Side-chain changes in a minibinder against a Winogradskyella DUF4488 protein

The target was a DUF4488 domain-containing protein from Winogradskyella: MMKYLFTFFFIPLFLLSSTSQKETFVGKWIGDDQNEIGYLIFDNEGYAAFEINGQVMGGKEFILKGQKGKMTYTVNYNTTPIEIDLKVTKIESGESQSILAIAEFTDKDTMNFNLRFDNVRPTEFDKNSITLKRVK

The starting design was a helical minibinder of 65 residues: NEEENLSPGEREELALRKRLEFFDWFLEVMASFLAFLKALAGPEALRNIEEMYKSALAATEALRQ

Folding the sequences together gives this model.
């Protein structure tokens, strides 16, 4: 009886881990372009950034035209495809606008990614979609 | 504080001006992102994103009327 109770406690813990078997966006991602100069970066604190030739835009703080900004990300795993919001905030005013994206993992280190700048969520992957691979 | 002494109509006009200033800055963020997306996806993906950027720019200009 008691051994089965310990097994049941392990089973819920294992099932909780299994129900969190969501692919993580955290990491540094490169396109399938031959030129490895551009990256999309998601950190473990909820910040997203782009990197071009070692120049980073986004993240916790960036400066553009003399104004400080930040870019955060949120993920909705409960949709198909997965929804990602890249929220750009002008720090001084607190004003923000989201860049709306969708993603679909083909494996834990590869995803299809699509976004729009016009405040409309993409509904499908198309020829504008980007295949992103995680950098080791 | 200049904002505290504004009429309701003046307050709405100031709010619109501030939103336009933010969107001008945000358009520069998007312009920077286009260079990144070209590096990631190649020129065909960039074309449609450039069209969306141009549409956003035109919409922002119309609001400045």
């Amino acid at each position: 009886m008691m051994k089965y109770l310990f097994t049941f406690f392990f089973i819920p813990l294992f099932l909780l881990s299994s129900t969190s078997q969501k692919e993580t966006f955290v990491g540094k991602w490169i396109g399938d372009d031959q030129n490895e100069i551009g990256y999309l970066i998601f950190d473990n604190e909820g910040y997203a950034a782009f990197e071009i030739n070692g120049q980073v835009m986004g993240g916790k703080e960036f400066i553009l035209k003399g104004q400080k900004g930040k870019m955060t990300y949120t993920v909705n795993y409960n949709t198909t495809p997965i929804e990602i919001d890249l929220k750009v905030t002008k720090i001084e005013s607190g004003e923000s606008q989201s860049i709306l994206a969708i993603a679909e993992f083909t494996d834990k280190d590869t995803m299809n990614f699509n976004l729009r700048f016009d405040n409309v969520r993409p509904t499908e992957f198309d020829k504008n979609s980007i295949t992103l691979k995680r950098v080791k | 504080n200049e904002e505290e002494n504004l009429s309701p109509g003046e307050r709405e006009e100031l709010a619109l001006r501030k939103r336009l200033e933010f969107f001008d800055w945000f358009l520069e963020v998007m312009a920077s992102f286009l260079a990144f997306l070209k590096a990631l996806a190649g020129p065909e993906a960039l074309r449609n994103i450039e069209e969306m950027y141009k549409s956003a720019l035109a919409a922002t200009e119309a609001l400045r009327q």

The site lay mostly on the target's β-strands. The binder's first helix ran from a patch around target Lys90 and Gln97, past Leu64 and Val88, to a hydrophobic surface including Phe50, Leu115 and Ile130. Its second helix lay beside the target loops bearing Phe117 and Asn128. Binding was never measured, and all structures and outcomes here came from computational prediction. Each variant was made from the running best, initially the starting design, and compared with it.

I49M was predicted to leave binding about the same. Binder Ile49, on the second helix, rested against target Phe117, and methionine kept that contact while also reaching Leu115. Both hydrophobic side chains appeared to suit this nonpolar spot, and the mutation was not kept.

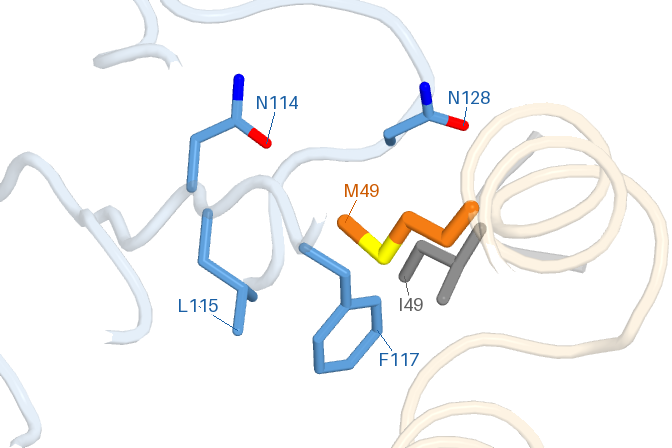
I49M beside target Leu115 and Phe117, with the old side chain in gray, the new one in orange and target residues in blue. Throughout, dashed lines are the polar contacts of just the one model drawn; some don't hold up in repeat predictions, and the text doesn't count them.

F22L was predicted to weaken binding. On the first helix, binder Phe22 lay across target Lys90, Glu95, Ser96 and Gln97, whereas leucine reached only Lys90 and Glu95. Even polar residues offer carbon surfaces for packing, and a flat ring probably covered them better than a shorter, branched side chain. Phenylalanine stayed.

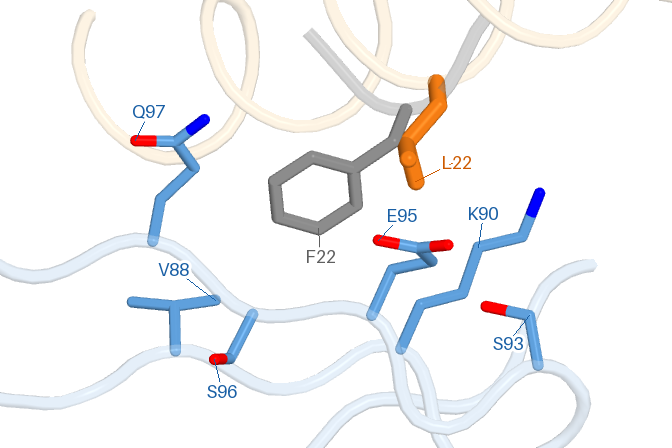
F22L with target Lys90, Glu95, Ser96 and Gln97.

With A35S, predicted affinity was essentially unchanged. Alanine at this first-helix position only grazed target Ile52, as did serine, so the added hydroxyl apparently had little to act on. The starting design remained the running best.

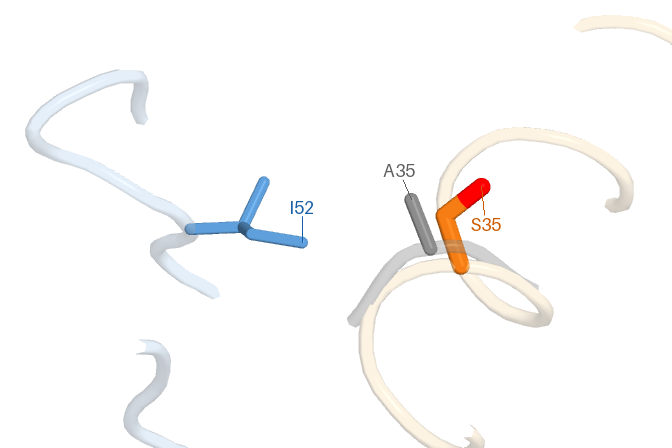
A35S beside target Ile52.

L34F made no appreciable difference to predicted binding and was set aside. Leu34, on the binder's first helix, brushed target Phe117, while the larger phenylalanine found no lasting contact with the target.

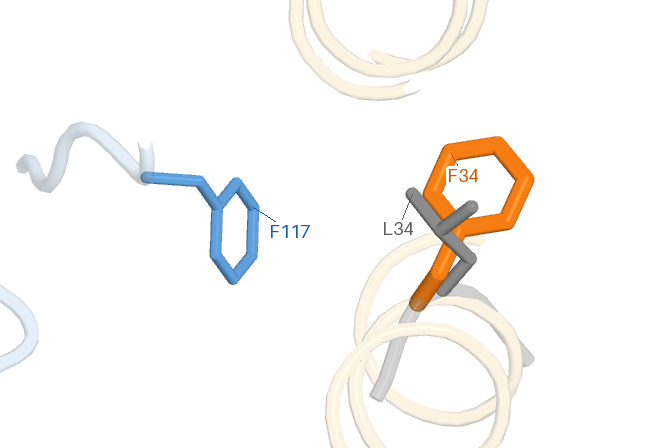
L34F with target Phe117.

The E28D variant was predicted to bind about as tightly as the running best. Binder Glu28, on the first helix, lay against target Leu64 and Lys65. Aspartate kept both neighbours and formed a salt bridge with the lysine. Such pairs compete with water, which may explain the lack of benefit, and glutamate was retained.

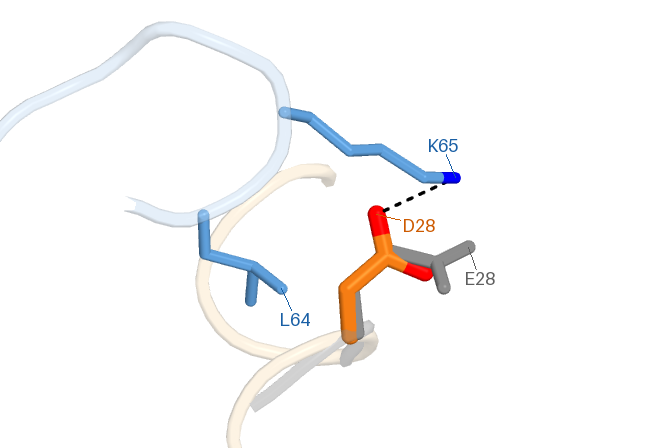
E28D with target Leu64 and Lys65.

E28S also left predicted affinity level and was not adopted. Serine touched the same target residues and made a hydrogen bond to Lys65, suggesting that the binder did not need a negative charge here.

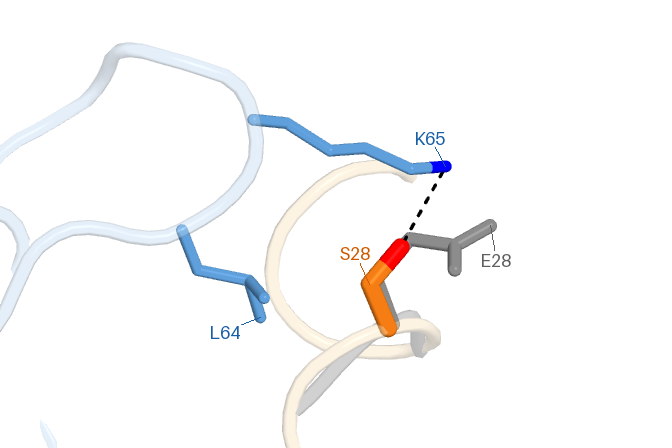
E28S beside target Leu64 and Lys65.

For M52F, the prediction was little change in binding. Binder Met52, on the second helix, contacted target Arg116, while phenylalanine lay against Phe117 and Asp118 instead. The ring seemed to trade one contact surface for a comparable one, and methionine stayed.

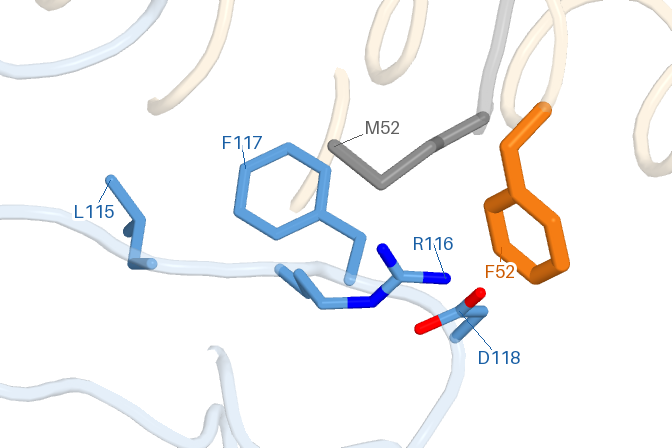
M52F with target Arg116, Phe117 and Asp118.

Predicted affinity decreased with F22E. Glutamate held none of the ring's contacts with target Lys90, Glu95, Ser96 and Gln97, and it did not pair with the lysine despite their opposite charges. Nearby, binder Trp25 lost target Thr89, and binder Val29 lost target Leu64. As with leucine, removal of the aromatic surface was the likely cause, and the mutation was dropped.

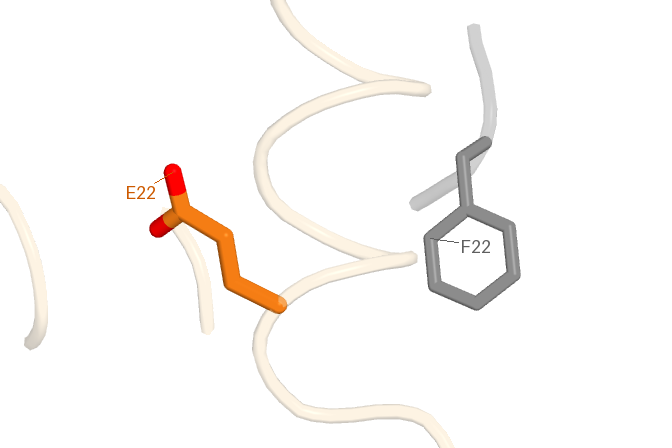
F22E, with the old binder laid onto the new pose and no target residue close enough to be drawn.

A45Y had no clear effect on predicted binding. Ala45, on the binder's second helix, touched target Asn128, and tyrosine extended to Ile130 as well. This loop apparently had room for a large side chain without rewarding it, so alanine remained.

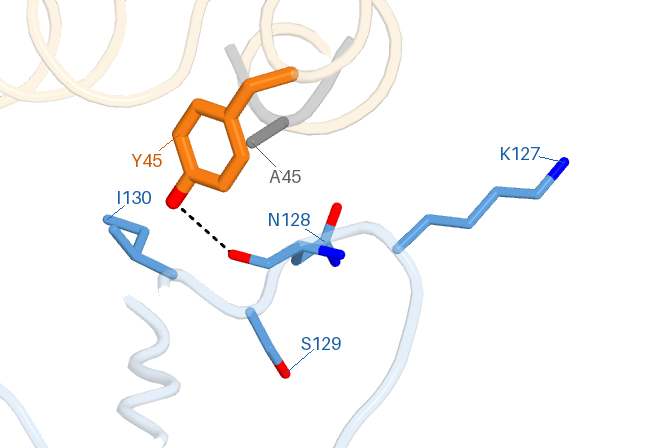
A45Y with target Asn128 and Ile130.

F26W was predicted to neither strengthen nor weaken binding. Binder Phe26, on the first helix, sat against target Val88, Gln97 and Ile99, and tryptophan met the same residues. The smaller ring seemed sufficient for this largely hydrophobic patch and was retained.

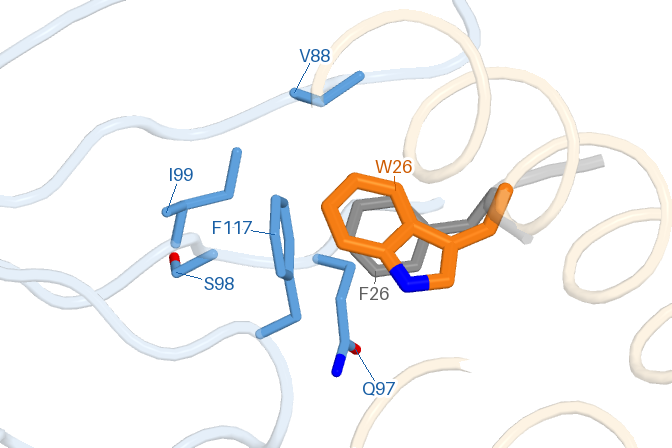
F26W among target Val88, Gln97 and Ile99.

With F22Y, predicted affinity held steady. Tyrosine preserved the ring's contacts with target Lys90, Glu95, Ser96 and Gln97 and added hydrogen bonds to the backbone of Val88 and Gln97. Binder Arg19 also gained hydrogen bonds to target Ser96 and Gln97. Set beside leucine and glutamate, this suggested that the ring mattered more than extra polar bonds. The running best did not change.

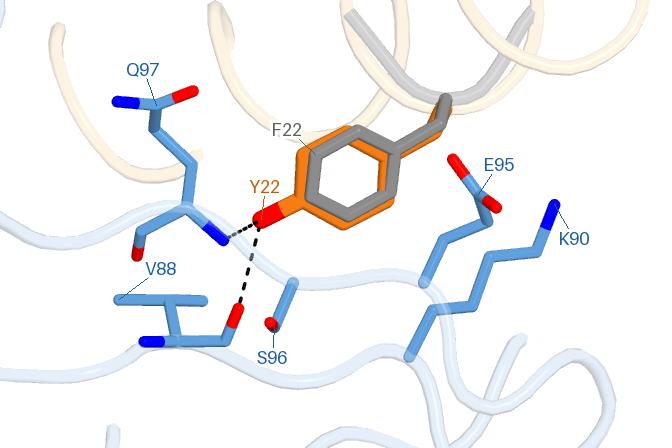
F22Y with target Val88, Lys90, Glu95, Ser96 and Gln97.

The E28W variant was predicted to bind much as before and was not kept. Tryptophan took over glutamate's contacts with target Leu64 and Lys65, while binder Trp25 lost its packing against Leu64. Acidic, small polar and bulky aromatic side chains had thus fared alike at this position.

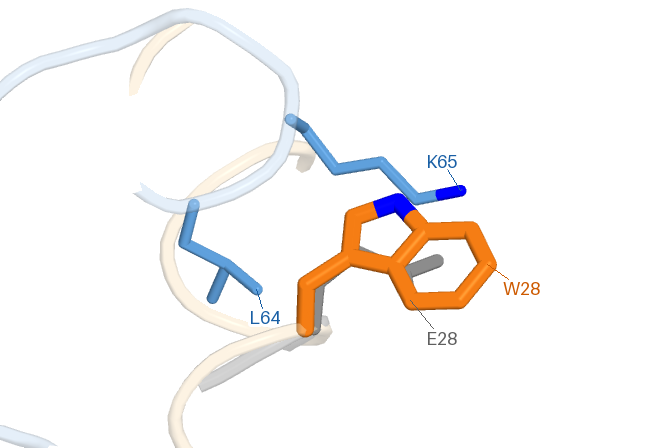
E28W with target Leu64 and Lys65.

L40I was predicted to strengthen binding and became the running best. Binder Leu40, late in the first helix, had touched target Ile30, Ile130 and Leu132. Isoleucine kept Ile130 and met Gly38 in place of the others, and binder Met52 gained a contact with target Asp118. The two side chains are isomers, so the gain probably came from shape, with branching nearer the backbone perhaps fitting better beside the glycine.

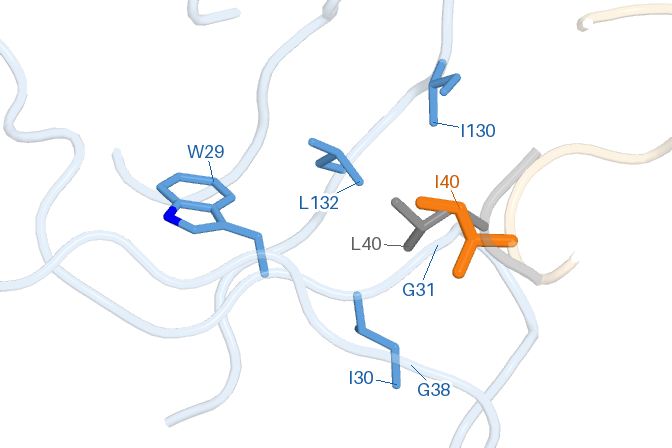
L40I among target Ile30, Gly38, Ile130 and Leu132.

Added to L40I, A35V left predicted binding unchanged. The binder's alanine had only skimmed target Ile52, and valine made no consistent contact. Like the serine result, this placed the position at the margin of the interface, and alanine stayed.

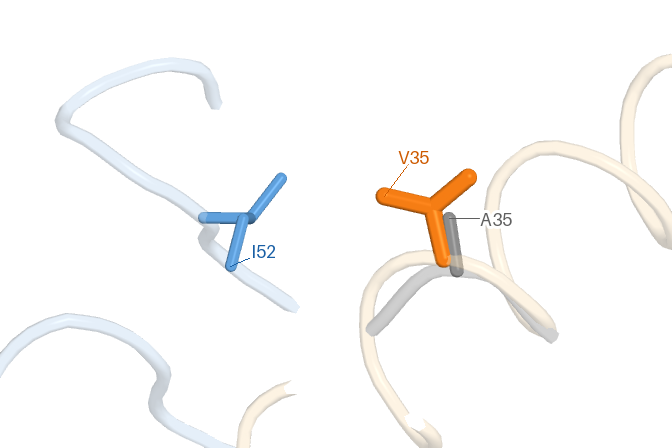
A35V with target Ile52.

M30A was neutral for predicted affinity. Binder Met30, on the first helix, leaned on target Phe117, and alanine still reached that ring. Most of the methionine side chain therefore seemed dispensable, although the mutation was not carried forward.

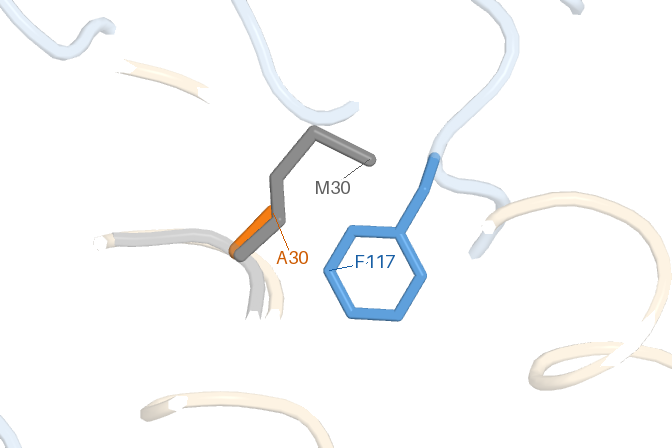
M30A beside target Phe117.

The W25Q variant was predicted to bind far more weakly. Trp25, on the binder's first helix, had nestled among target Phe62, Leu64, Gln67, Gly69, Val88, Thr89 and Lys90, with a hydrogen bond to the backbone of Leu64. With glutamine, the binder could not be placed reliably, so no new contacts could be read. Glutamine can donate a hydrogen bond but lacks the broad indole surface that probably anchored the helix. Tryptophan was retained.

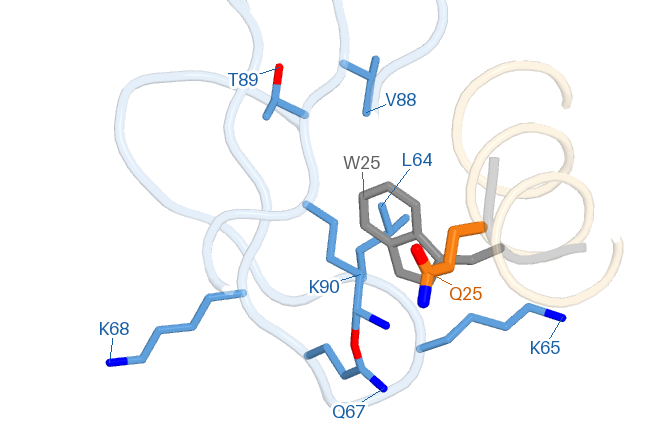
W25Q with target Leu64, Gln67, Val88, Thr89 and Lys90.

Predicted affinity increased with L46V, which joined L40I in the running best. Binder Leu46, on the second helix, had only glancing contact with target Asn128 and Ile130, and valine had no persistent partner. Elsewhere, target Phe117 gained contacts with binder Met52 and Tyr53 and lost binder Leu34, while binder Ile40 lost target Ile130. The helices may have settled differently, but the contacts did not clearly explain the gain.

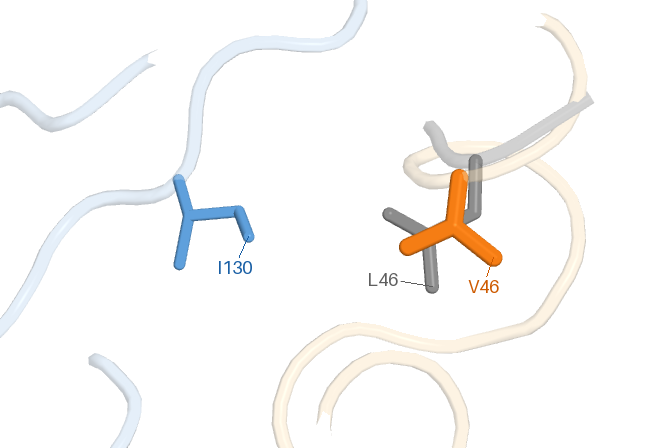
L46V with target Ile130.

The M52S variant was predicted to bind more tightly, and the mutation was kept. In the running best, binder Met52 lay against target Arg116, Phe117 and Asp118. Serine still touched Arg116 and Asp118 and formed a hydrogen bond to the backbone of Phe117. Binder Leu34 regained target Phe117, and binder Asn48 gained a hydrogen bond to target Asp126. A small hydroxyl side chain plausibly satisfied a backbone group that neither methionine nor phenylalanine had engaged.

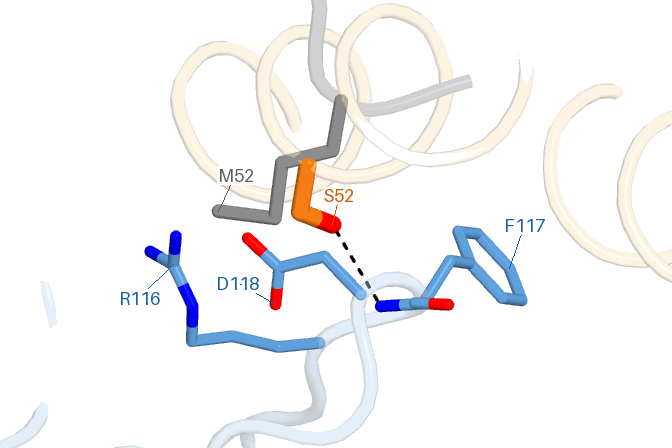
M52S with target Arg116, Phe117 and Asp118.

The best design overall carried L40I/L46V/M52S and was predicted to bind far more tightly than the start, with a confidently modelled interface: NEEENLSPGEREELALRKRLEFFDWFLEVMASFLAFLKAIAGPEAVRNIEESYKSALAATEALRQ

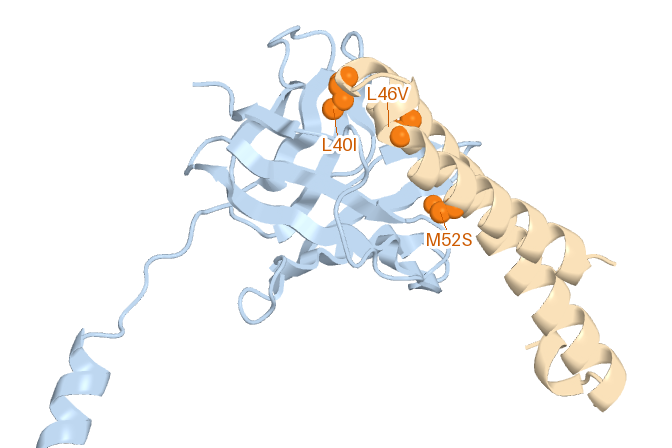
The whole final complex, with the target in pale blue, the binder in pale orange and the side chains of L40I/L46V/M52S as orange spheres.

Taken together, the predictions favored a binder that laid an aromatic helix face along the target's strands. Binder Trp25, between target Leu64 and Lys90, appeared to be an anchor, and binder position 22 called for a ring, either phenylalanine or tyrosine. Position 26 accepted phenylalanine or tryptophan. Binder Val29, Phe33, Phe36 and Leu37 continued the hydrophobic face over target Phe62, Phe50 and Leu115, though they were never varied, so their importance was inferred from contacts alone.

Elsewhere on the binder, the predictions favored isoleucine at 40 beside target Gly38, valine at 46, which touched target Ile130 in the final complex, and serine at 52 within reach of the backbone of target Phe117. Binder positions 28, 30, 34, 35, 45 and 49 tolerated the substitutions tried, but added bulk or an added salt bridge there brought no predicted gain. The changes to avoid were those that removed the aromatic ring at binder position 22 or, above all, at 25.